The target is a heavy-metal-associated domain-containing protein from Roseovarius sp. A-2.

Target sequence: MGTTHLKIAIEGMTCASCVGRVESTLADVDGVRDVSVNLASESAQMDVAEGTDFTQIATALESIGYPLRSRTVKLTLTSMSCASCVSRVDRALGALPGVLDVNVNLASESATVTIADGVVTPQELLTAT

Starting nanobody, numbered sequentially along the chain: QVQLVESGGGLVRTGGSLRLSCAASGSILYESPVKWYRQAPGLQREWIATIYRRRPAVYASSVEGRFTGSRENEETVYLYLNNLEPEDTAVYYCEVYDVDTNRYYWGQGTQVTVSS

Computed backbone of the complex, before any changes:
């Protein structure tokens, strides 16, 4: 029960040899197991152990030429008053599966969060803060 | 209105170096990762690097160890191209996602030509 099931979209995966490279690469990431790649849907599914850093999954795929589809969401953060609040928000957002990058700005009371499409939603980001 | 400008390309010999820049006014480069792509004549556009805000930059294996990205300031990101080879000849583009319009933007590109 200490695992999370993820499904991620992998753009540009068009051939059977691509499937093998993606499967091997993901299987080598610490905390990732039960990898299944589907060429027709251009996606991969896997089980990820608690505490696994999602950015390691993203880095592994990027390094073999398959950057994840991503977008950046800007969140308005209320009740921020100090630097320790920045660190708390940074850690909370960064711990979510699907988060690729976080930048918290105390002066503008906002955070910009880069997320992998289809893994995490803007609502889940807000709940974590 | 988002305007990205790539610059720094040119003609160099094999083994040479160039510094490309990606520039935009405002906060767009500050708020989102900057991706670098290249496109050689007759080929599909190839991703080569992502320069994140906080996370370490990531590179395609074809350029790993030779290309290095860095952020100069809120309006400029650099890509250092070292040990260039003729196969690196391409137009280089930077791309960024704009949170205000929910769209990707990229510039007109900068030509890099590596002579043997």
């Amino acid at each position: 029960m200490g695992t999370t099931h993820l499904k991620i979209a992998i753009e540009g995966m068009t051939c059977a040899s691509c499937v093998g490279r993606v499967e091997s690469t993901l299987a080598d990431v610490d905390g990732v197991r039960d990898v299944s790649v589907n060429l027709a849907s251009e996606s991969a599914q896997m089980d990820v152990a608690e505490g696994t850093d999602f950015t390691q999954i993203a880095t592994a795929l990027e390094s073999i030429g398959y950057p994840l589809r991503s977008r950046t969401v800007k969140l308005t953060l209320t009740s921020m008053s100090c630097a320790s609040c920045v660190s708390r928000v940074d850690r909370a957002l960064g711990a979510l599966p699907g988060v690729l990058d976080v930048n918290v700005n105390l002066a503008s009371e906002s955070a910009t969060v880069t997320i992998a499409d289809g893994v995490v939603t803007p609502q889940e980001l807000l709940t974590a803060t | 209105q988002v305007q990205l400008v790539e610059s720094g390309g040119g003609l160099v010999r094999t083994g040479g170096s160039l510094r490309l820049s990606c520039a935009a006014s405002g906060s767009i480069l500050y708020e989102s990762p900057v991706k670098w792509y290249r496109q050689a004549p007759g080929l599909q556009r190839e991703w080569i690097a992502t320069i994140y805000r906080r996370r370490p930059a990531v590179y395609a294996s074809s350029v790993e160890g030779r290309f290095t990205g860095s952020r100069e300031n809120e309006e400029t990101v650099y890509l250092y191209l070292n040990n260039l080879e003729p196969e690196d000849t391409a137009v280089y583009y930077c791309e960024v996602y704009d949170v205000d319009t929910n769209r990707y933007y990229w510039g007109q590109g900068t030509q890099v030509t590596v002579s043997s």

All structures and changes in binding here are predictions, not measurements.

Against the starting design, which is the first reference, Pro33Ala/Val58Lys/Arg103Thr is predicted to leave a far poorer binder. In the reference, CDR1 Pro33 rests on target Thr114, CDR2 Val58 lies against target Thr59 and Glu62, and CDR3 Arg103 has no lasting partner. The variant cannot be placed reliably, so no single replacement can be blamed.

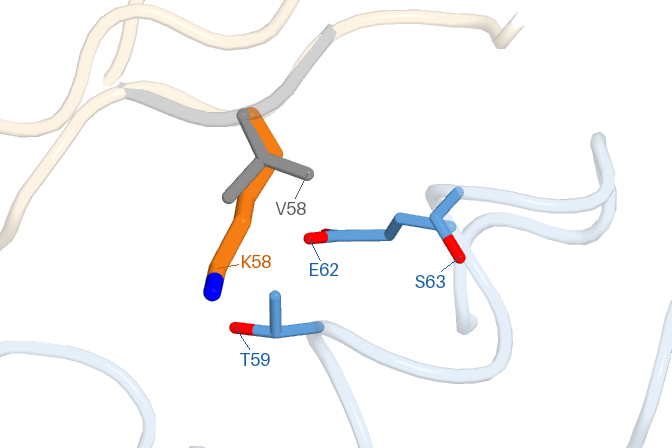
Val58Lys, laid onto the earlier pose near target Thr59, Glu62 and Ser63, with the old side chain gray, the new one orange and target residues blue. Dashes in these pictures mark polar contacts in a single prediction; only those that persist from model to model count as bonds in the text.

The predicted affinity of the Arg55Asn variant comes out far behind the reference, with no dependable pose. CDR2 Arg55 forms a salt bridge with target Glu62 and hydrogen bonds to target Thr59 and the backbone of target Thr55. Asparagine is short and neutral, and this design probably has nothing else to supply that charge pairing.

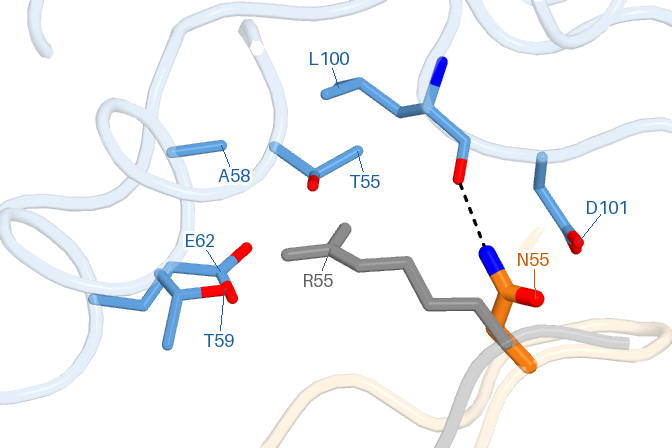
Arg55Asn with target Thr55, Thr59, Glu62 and Asp101.

With Ser32Tyr/Arg54Lys/Tyr97Ser, the modelled complex seems much more loosely bound. The step alters all three loops: Ser32 hydrogen bonds to target Thr72, Arg54 pairs with target Asp90, and Tyr97 covers target Arg71 and Thr72. No trustworthy pose emerges to show which change matters.

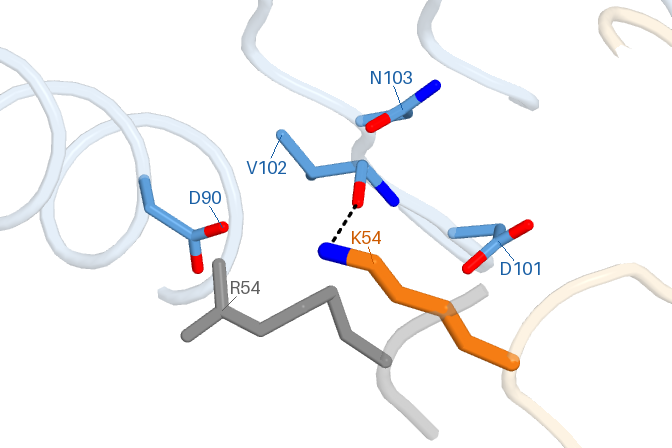
Arg54Lys with target Asp90, Asp101, Val102 and Asn103.

Relative to the reference, Arg53Lys weakens the predicted association. This CDR2 residue keeps its backbone hydrogen bond to target Asp101 and still touches target Asn103, but no longer hydrogen bonds to it. Binder Arg55 and Val58 also lose some hold on the target's helical side, although framework Trp47 picks up target Gly65. Preserving the positive charge is apparently not enough.

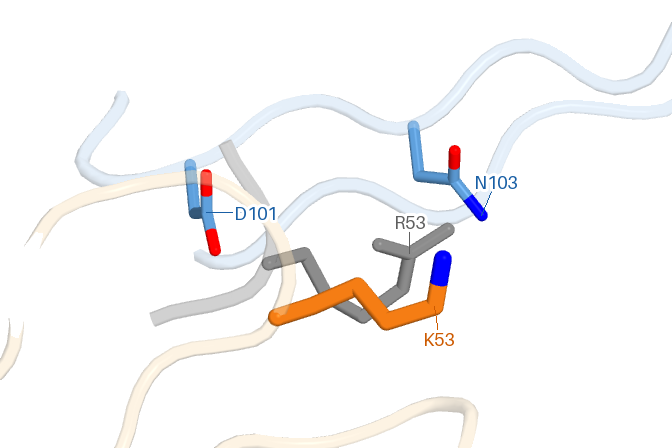
Arg53Lys with target Asp101 and Asn103.

The call for Arg53Ser/Val99Ala/Asp100Asn is that predicted binding is about flat. Ser53 trades a hydrogen bond with target Asn103 for another with target Asp101. In CDR3, Ala99 touches target Val73 as well as Thr72, while position 100 still has no steady partner. Binder Glu31 gains hydrogen bonds to target Asn105 and Thr112, and binder Ser32 loses its bond to target Thr72. Gains and losses seem to cancel, and the starting design remains the reference.

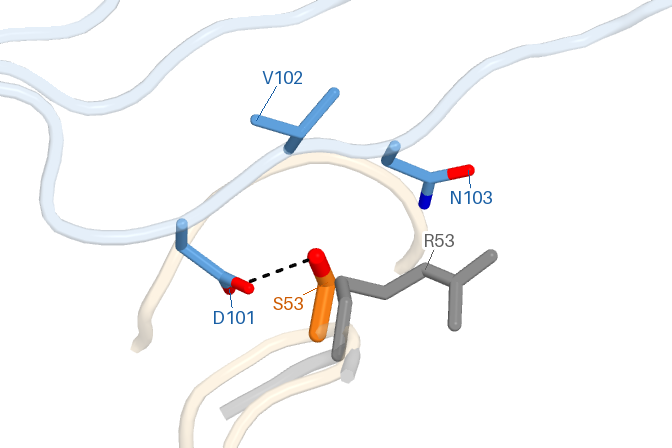
Arg53Ser with target Asp101, Val102 and Asn103.

Against the reference, Tyr52Leu/Arg53Gln/Tyr97Pro is predicted to make a much poorer binder, with no settled pose. CDR2 Tyr52 lies against target Asp101 and hydrogen bonds to target Glu62, a bond leucine cannot make. Proline at 97 removes another ring and constrains the backbone. Either could hurt, as could disturbing position 53's contact with target Asn103.

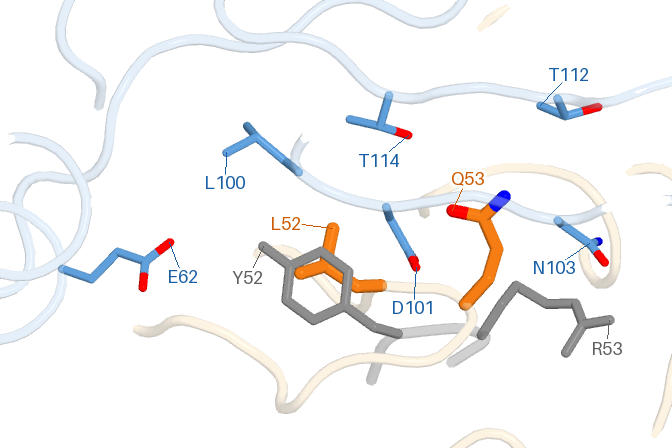
Arg53Gln and Tyr52Leu with target Glu62, Leu100, Asp101 and Asn103.

Set against the reference, Pro33Tyr/Tyr52Phe/Tyr97Leu falls far behind in computed affinity. Phenylalanine keeps the ring at 52 but lacks the hydroxyl, leucine shrinks the surface offered to target Arg71, and tyrosine adds bulk where Pro33 meets target Thr114. Crowding at 33 is plausible, but the pose is too uncertain to confirm it.

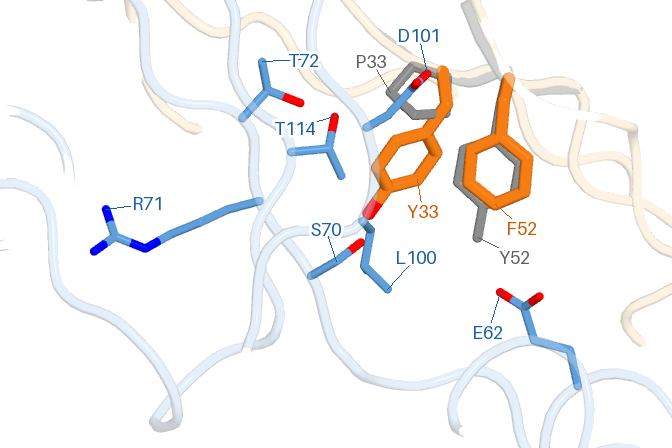
Pro33Tyr and Tyr52Phe, laid onto the earlier pose near target Glu62, Thr72, Asp101 and Thr114.

With Lys35Arg/Arg53Leu/Tyr97Arg, the complex is expected to be far looser, and no clear pose is found. CDR1 Lys35 only grazes target Leu68 and Ser70. Leu53 offers no side-chain hydrogen bond to target Asn103, and Arg97 would bring a positive charge up to target Arg71. These are possible causes that the step cannot separate.

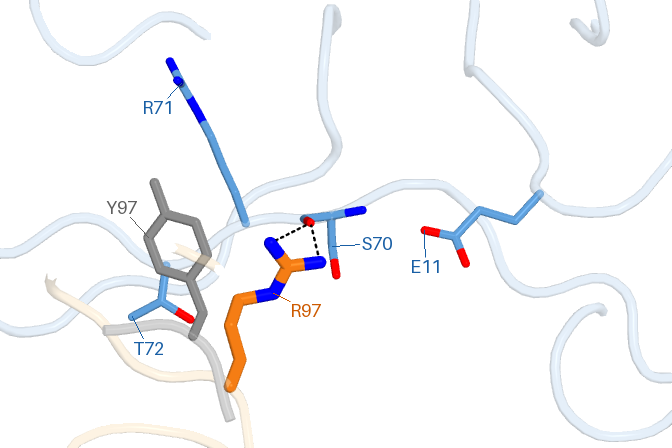
Tyr97Arg with target Glu11, Ser70, Arg71 and Thr72.

Relative to the reference, Pro33Gln/Tyr104Ser greatly weakens the modelled association and leaves the placement unresolved. Glutamine puts a longer, polar chain by target Thr114. Serine is probably too short to reproduce the hydrogen bond from CDR3 Tyr104 to the backbone of target Ser70.

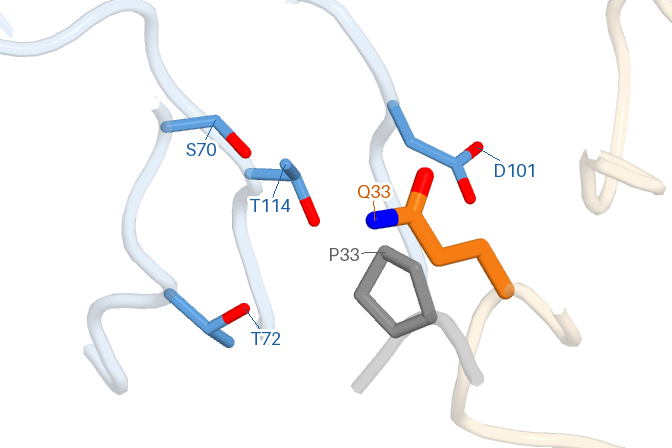
Pro33Gln with target Ser70, Thr72, Asp101 and Thr114.

For Arg55Asn/Val58Lys, predicted binding is up, and the variant becomes the reference. Lys58 takes over the salt bridge with target Glu62, while Asn55 hydrogen bonds to the backbone of target Leu100 and keeps its own backbone bond to target Asp101. Binder Tyr52 loses its bond to target Glu62. Further away, binder Lys35 and Tyr37 engage target Glu11, and binder Gln44 hydrogen bonds to target Thr14.

Arg55Asn alone is strongly disfavored, so Lys58 rescues it. The likely lesson is that target Glu62 needs a positive partner, which can come from either position.

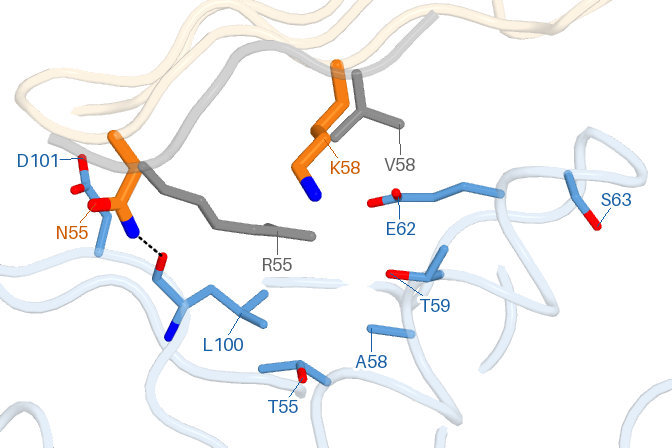
Arg55Asn and Val58Lys with target Thr59, Glu62, Leu100 and Asp101.

Against the new reference, Tyr97Thr is predicted to give a far poorer binder that has no reliable pose. This isolates position 97. With the surrounding loops as they stand, a short, branched side chain apparently cannot stand in for the ring lying over target Arg71 and Thr72.

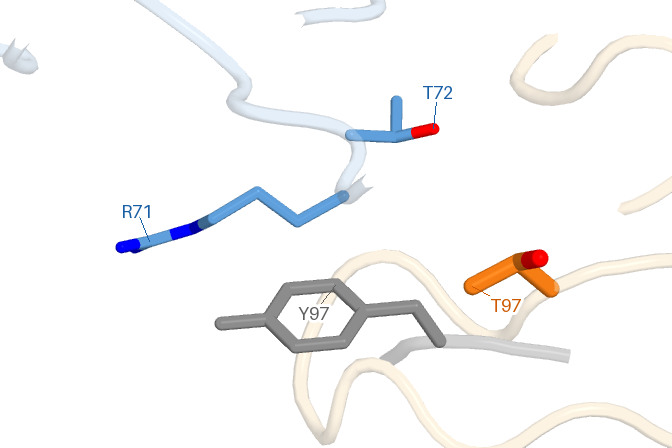
Tyr97Thr with target Arg71 and Thr72.

The computed affinity of the Lys58Arg variant comes out ahead of the reference, and Arg58 is carried forward. Both side chains lie against target Glu62 and form a salt bridge with it, so the contacts do not explain the gain. Arginine's broad guanidinium group may simply meet the carboxylate with better geometry.

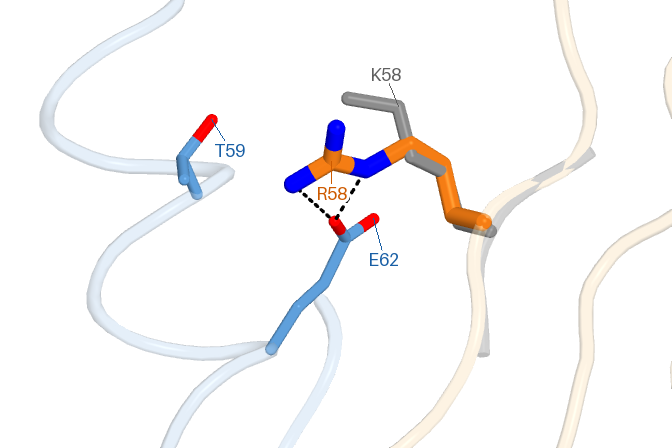
Lys58Arg with target Thr59 and Glu62.

With Pro33Leu/Tyr52Leu/Tyr104Asn, the predicted complex seems far less tightly bound and has no convincing arrangement. In the reference, Tyr52 rests on target Leu100 and Asp101, and Tyr104 lies along target Arg69 while bonding to the Ser70 backbone. Removing both rings while enlarging residue 33 could disturb either side of the interface.

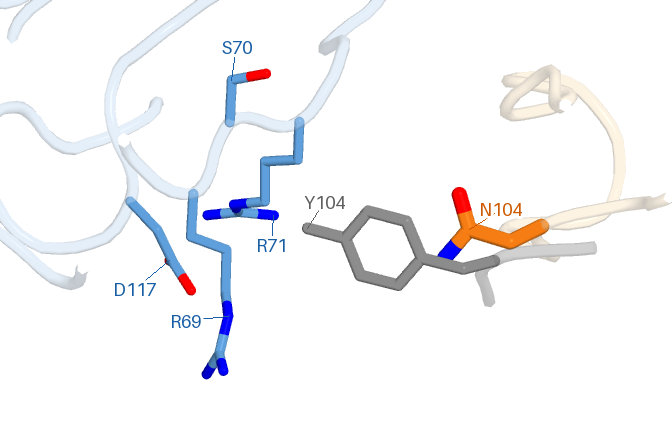
Tyr104Asn with target Arg69, Ser70, Arg71 and Asp117.

Relative to the reference, Pro33Ala/Arg54Lys/Val99Ala strengthens the predicted association, and all three replacements are kept. Ala33 only brushes target Thr72 and Thr114. Lys54 preserves the salt bridge with target Asp90 and the backbone bond to Asp101, and adds contact with target Asn103. Ala99 now touches target Lys74, with which binder Asp100 forms a new salt bridge. Smaller residues may let the loops settle closer, though the credit belongs to the set.

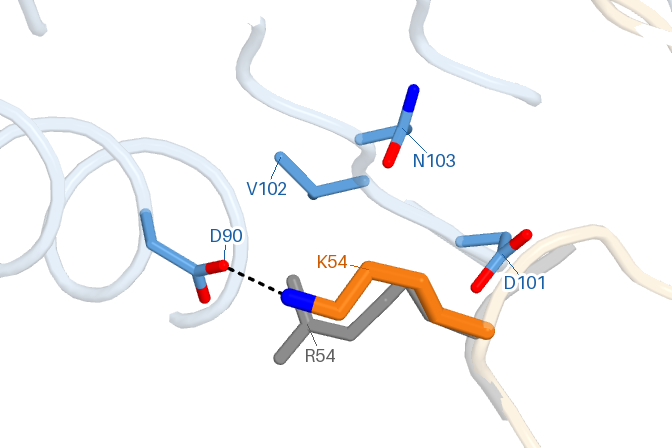
Arg54Lys with target Asp90, Asp101, Val102 and Asn103.

The call for Tyr52Leu/Glu95Asp/Tyr97Leu is that expected binding is sharply down, with no credible pose. CDR3 Glu95 sits close to the like charge of target Glu11, and aspartate shortens it without removing the charge. Any relief may be outweighed by losing the rings against target Leu100 and Arg71.

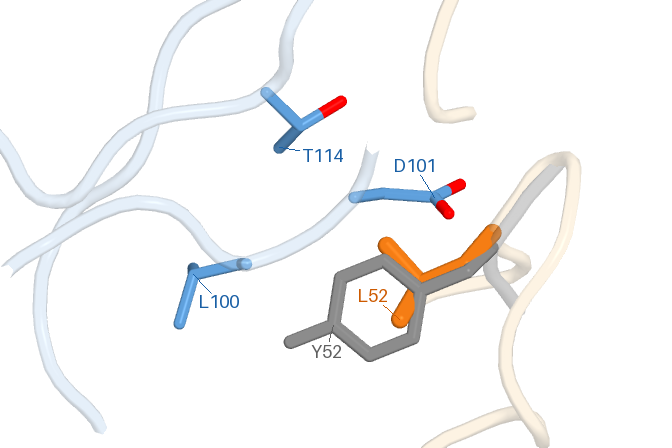
Tyr52Leu with target Leu100, Asp101 and Thr114.

Against the reference, Ser32Tyr/Arg53Ser/Tyr97Ser is predicted to leave a better binder, which becomes the new reference. Tyr32 gives up serine's hydrogen bond and lies across target Thr72 and Thr112. Ser53 adds a hydrogen bond to target Asn103. Ser97 still touches target Arg71 and now pairs backbone to backbone with target Thr72, to which the backbone of binder Ala33 also bonds. Binder Glu31 gains bonds to target Asn105 and Thr112, while binder Ala99 and Asp100 let go of target Lys74.

Ser32Tyr and Tyr97Ser also appear in the third step, with the opposite result. One reading is that a small residue at 97 works only once nearby changes, such as the alanines at 33 and 99, let the backbone approach the target strand.

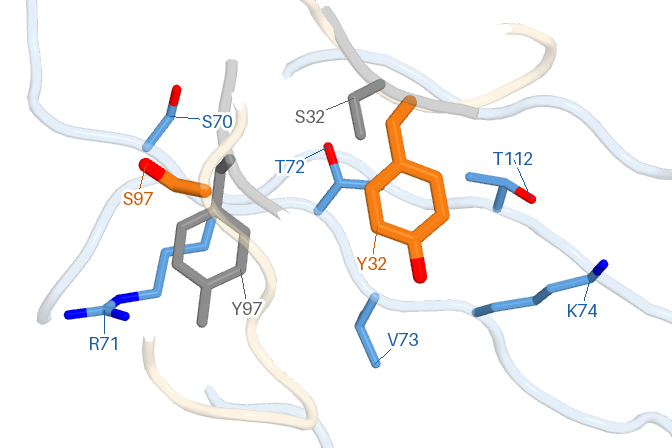
Tyr97Ser and Ser32Tyr with target Arg71, Thr72, Lys74 and Thr112.

The modelled affinity of the Arg58Lys variant comes out behind the reference. Lysine still touches target Glu62 but loses the salt bridge, and binder Tyr32 slips off target Thr112. Arginine is thus preferred in two different backgrounds, perhaps because it holds the glutamate more steadily.

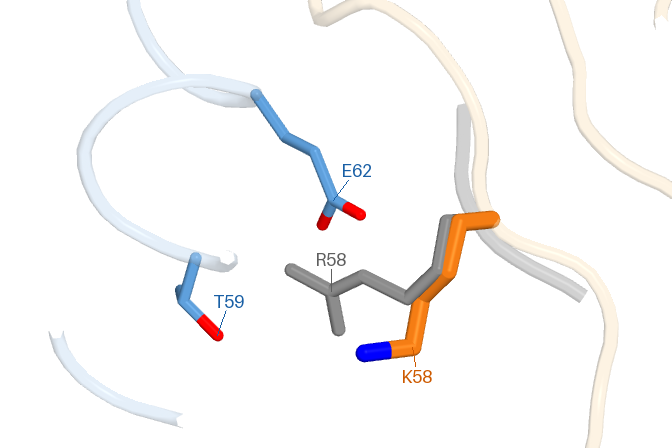
Arg58Lys with target Thr59 and Glu62.

With Ile28Val/Arg58Lys/Asp100Asn, the predicted complex seems about as tightly bound as the reference, which stays in place. CDR1 residue 28 has no steady contact in either form. Lys58 again lacks the salt bridge, and binder Tyr32 and Tyr104 lose touch with target Thr112 and Arg69, respectively. Asn100, however, lies against target Val73 and hydrogen bonds to the Lys74 backbone, where aspartate only skims the surface. That may offset the cost of lysine, though Ile28Val is not tested separately.

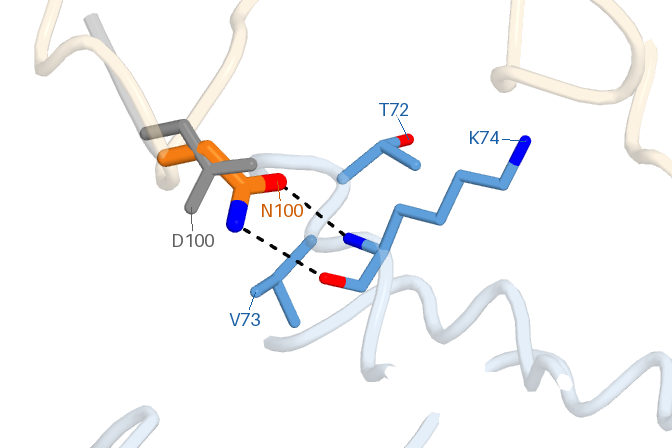
Asp100Asn with target Thr72, Val73 and Lys74.

The best design comes from the sixteenth step and carries Ser32Tyr/Pro33Ala/Arg53Ser/Arg54Lys/Arg55Asn/Val58Arg/Tyr97Ser/Val99Ala. It is predicted to bind far better than the start, and its interface is modelled with confidence.

Final sequence: QVQLVESGGGLVRTGGSLRLSCAASGSILYEYAVKWYRQAPGLQREWIATIYSKNPARYASSVEGRFTGSRENEETVYLYLNNLEPEDTAVYYCEVSDADTNRYYWGQGTQVTVSS

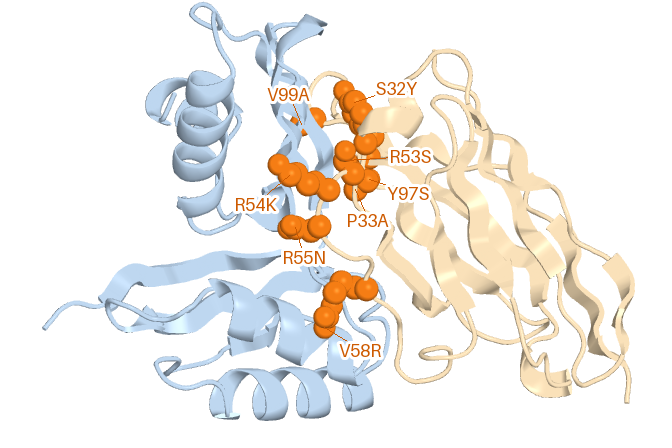
The whole final complex, with the target pale blue, the binder pale orange and side chains that differ from the start as orange spheres.

The predictions favor a binder that combines close backbone contact along the target's strands with well-placed charges. Around target Thr72, the best design uses small residues at binder positions 33, 97 and 99, all hydrogen bonding through their backbones. Binder Tyr32 and Glu31 cover the neighboring target Thr112, and binder Tyr104 lies along target Arg69 and Arg71 and bonds to target Asp117.

In CDR2, the backbone of positions 53 to 55 holds target Asp101. The favored side chains are a small polar one at 53 for target Asn103, a positive one at 54 for target Asp90, and asparagine at 55, provided position 58 supplies the charge for target Glu62, preferably as arginine. Binder Lys35 and framework Tyr37 satisfy target Glu11, and framework Trp47 covers target Glu62, Gly65 and Pro67.

The predictions argue against leaving target Glu62 without a positive partner, or shrinking binder residue 97 on its own. Larger residues at 33 and loss of the tyrosines at 52 or 104 also look risky, although these appear only alongside other replacements. Several residues in the best design first turn up in strongly disfavored variants, so each replacement is best judged together with its neighbors.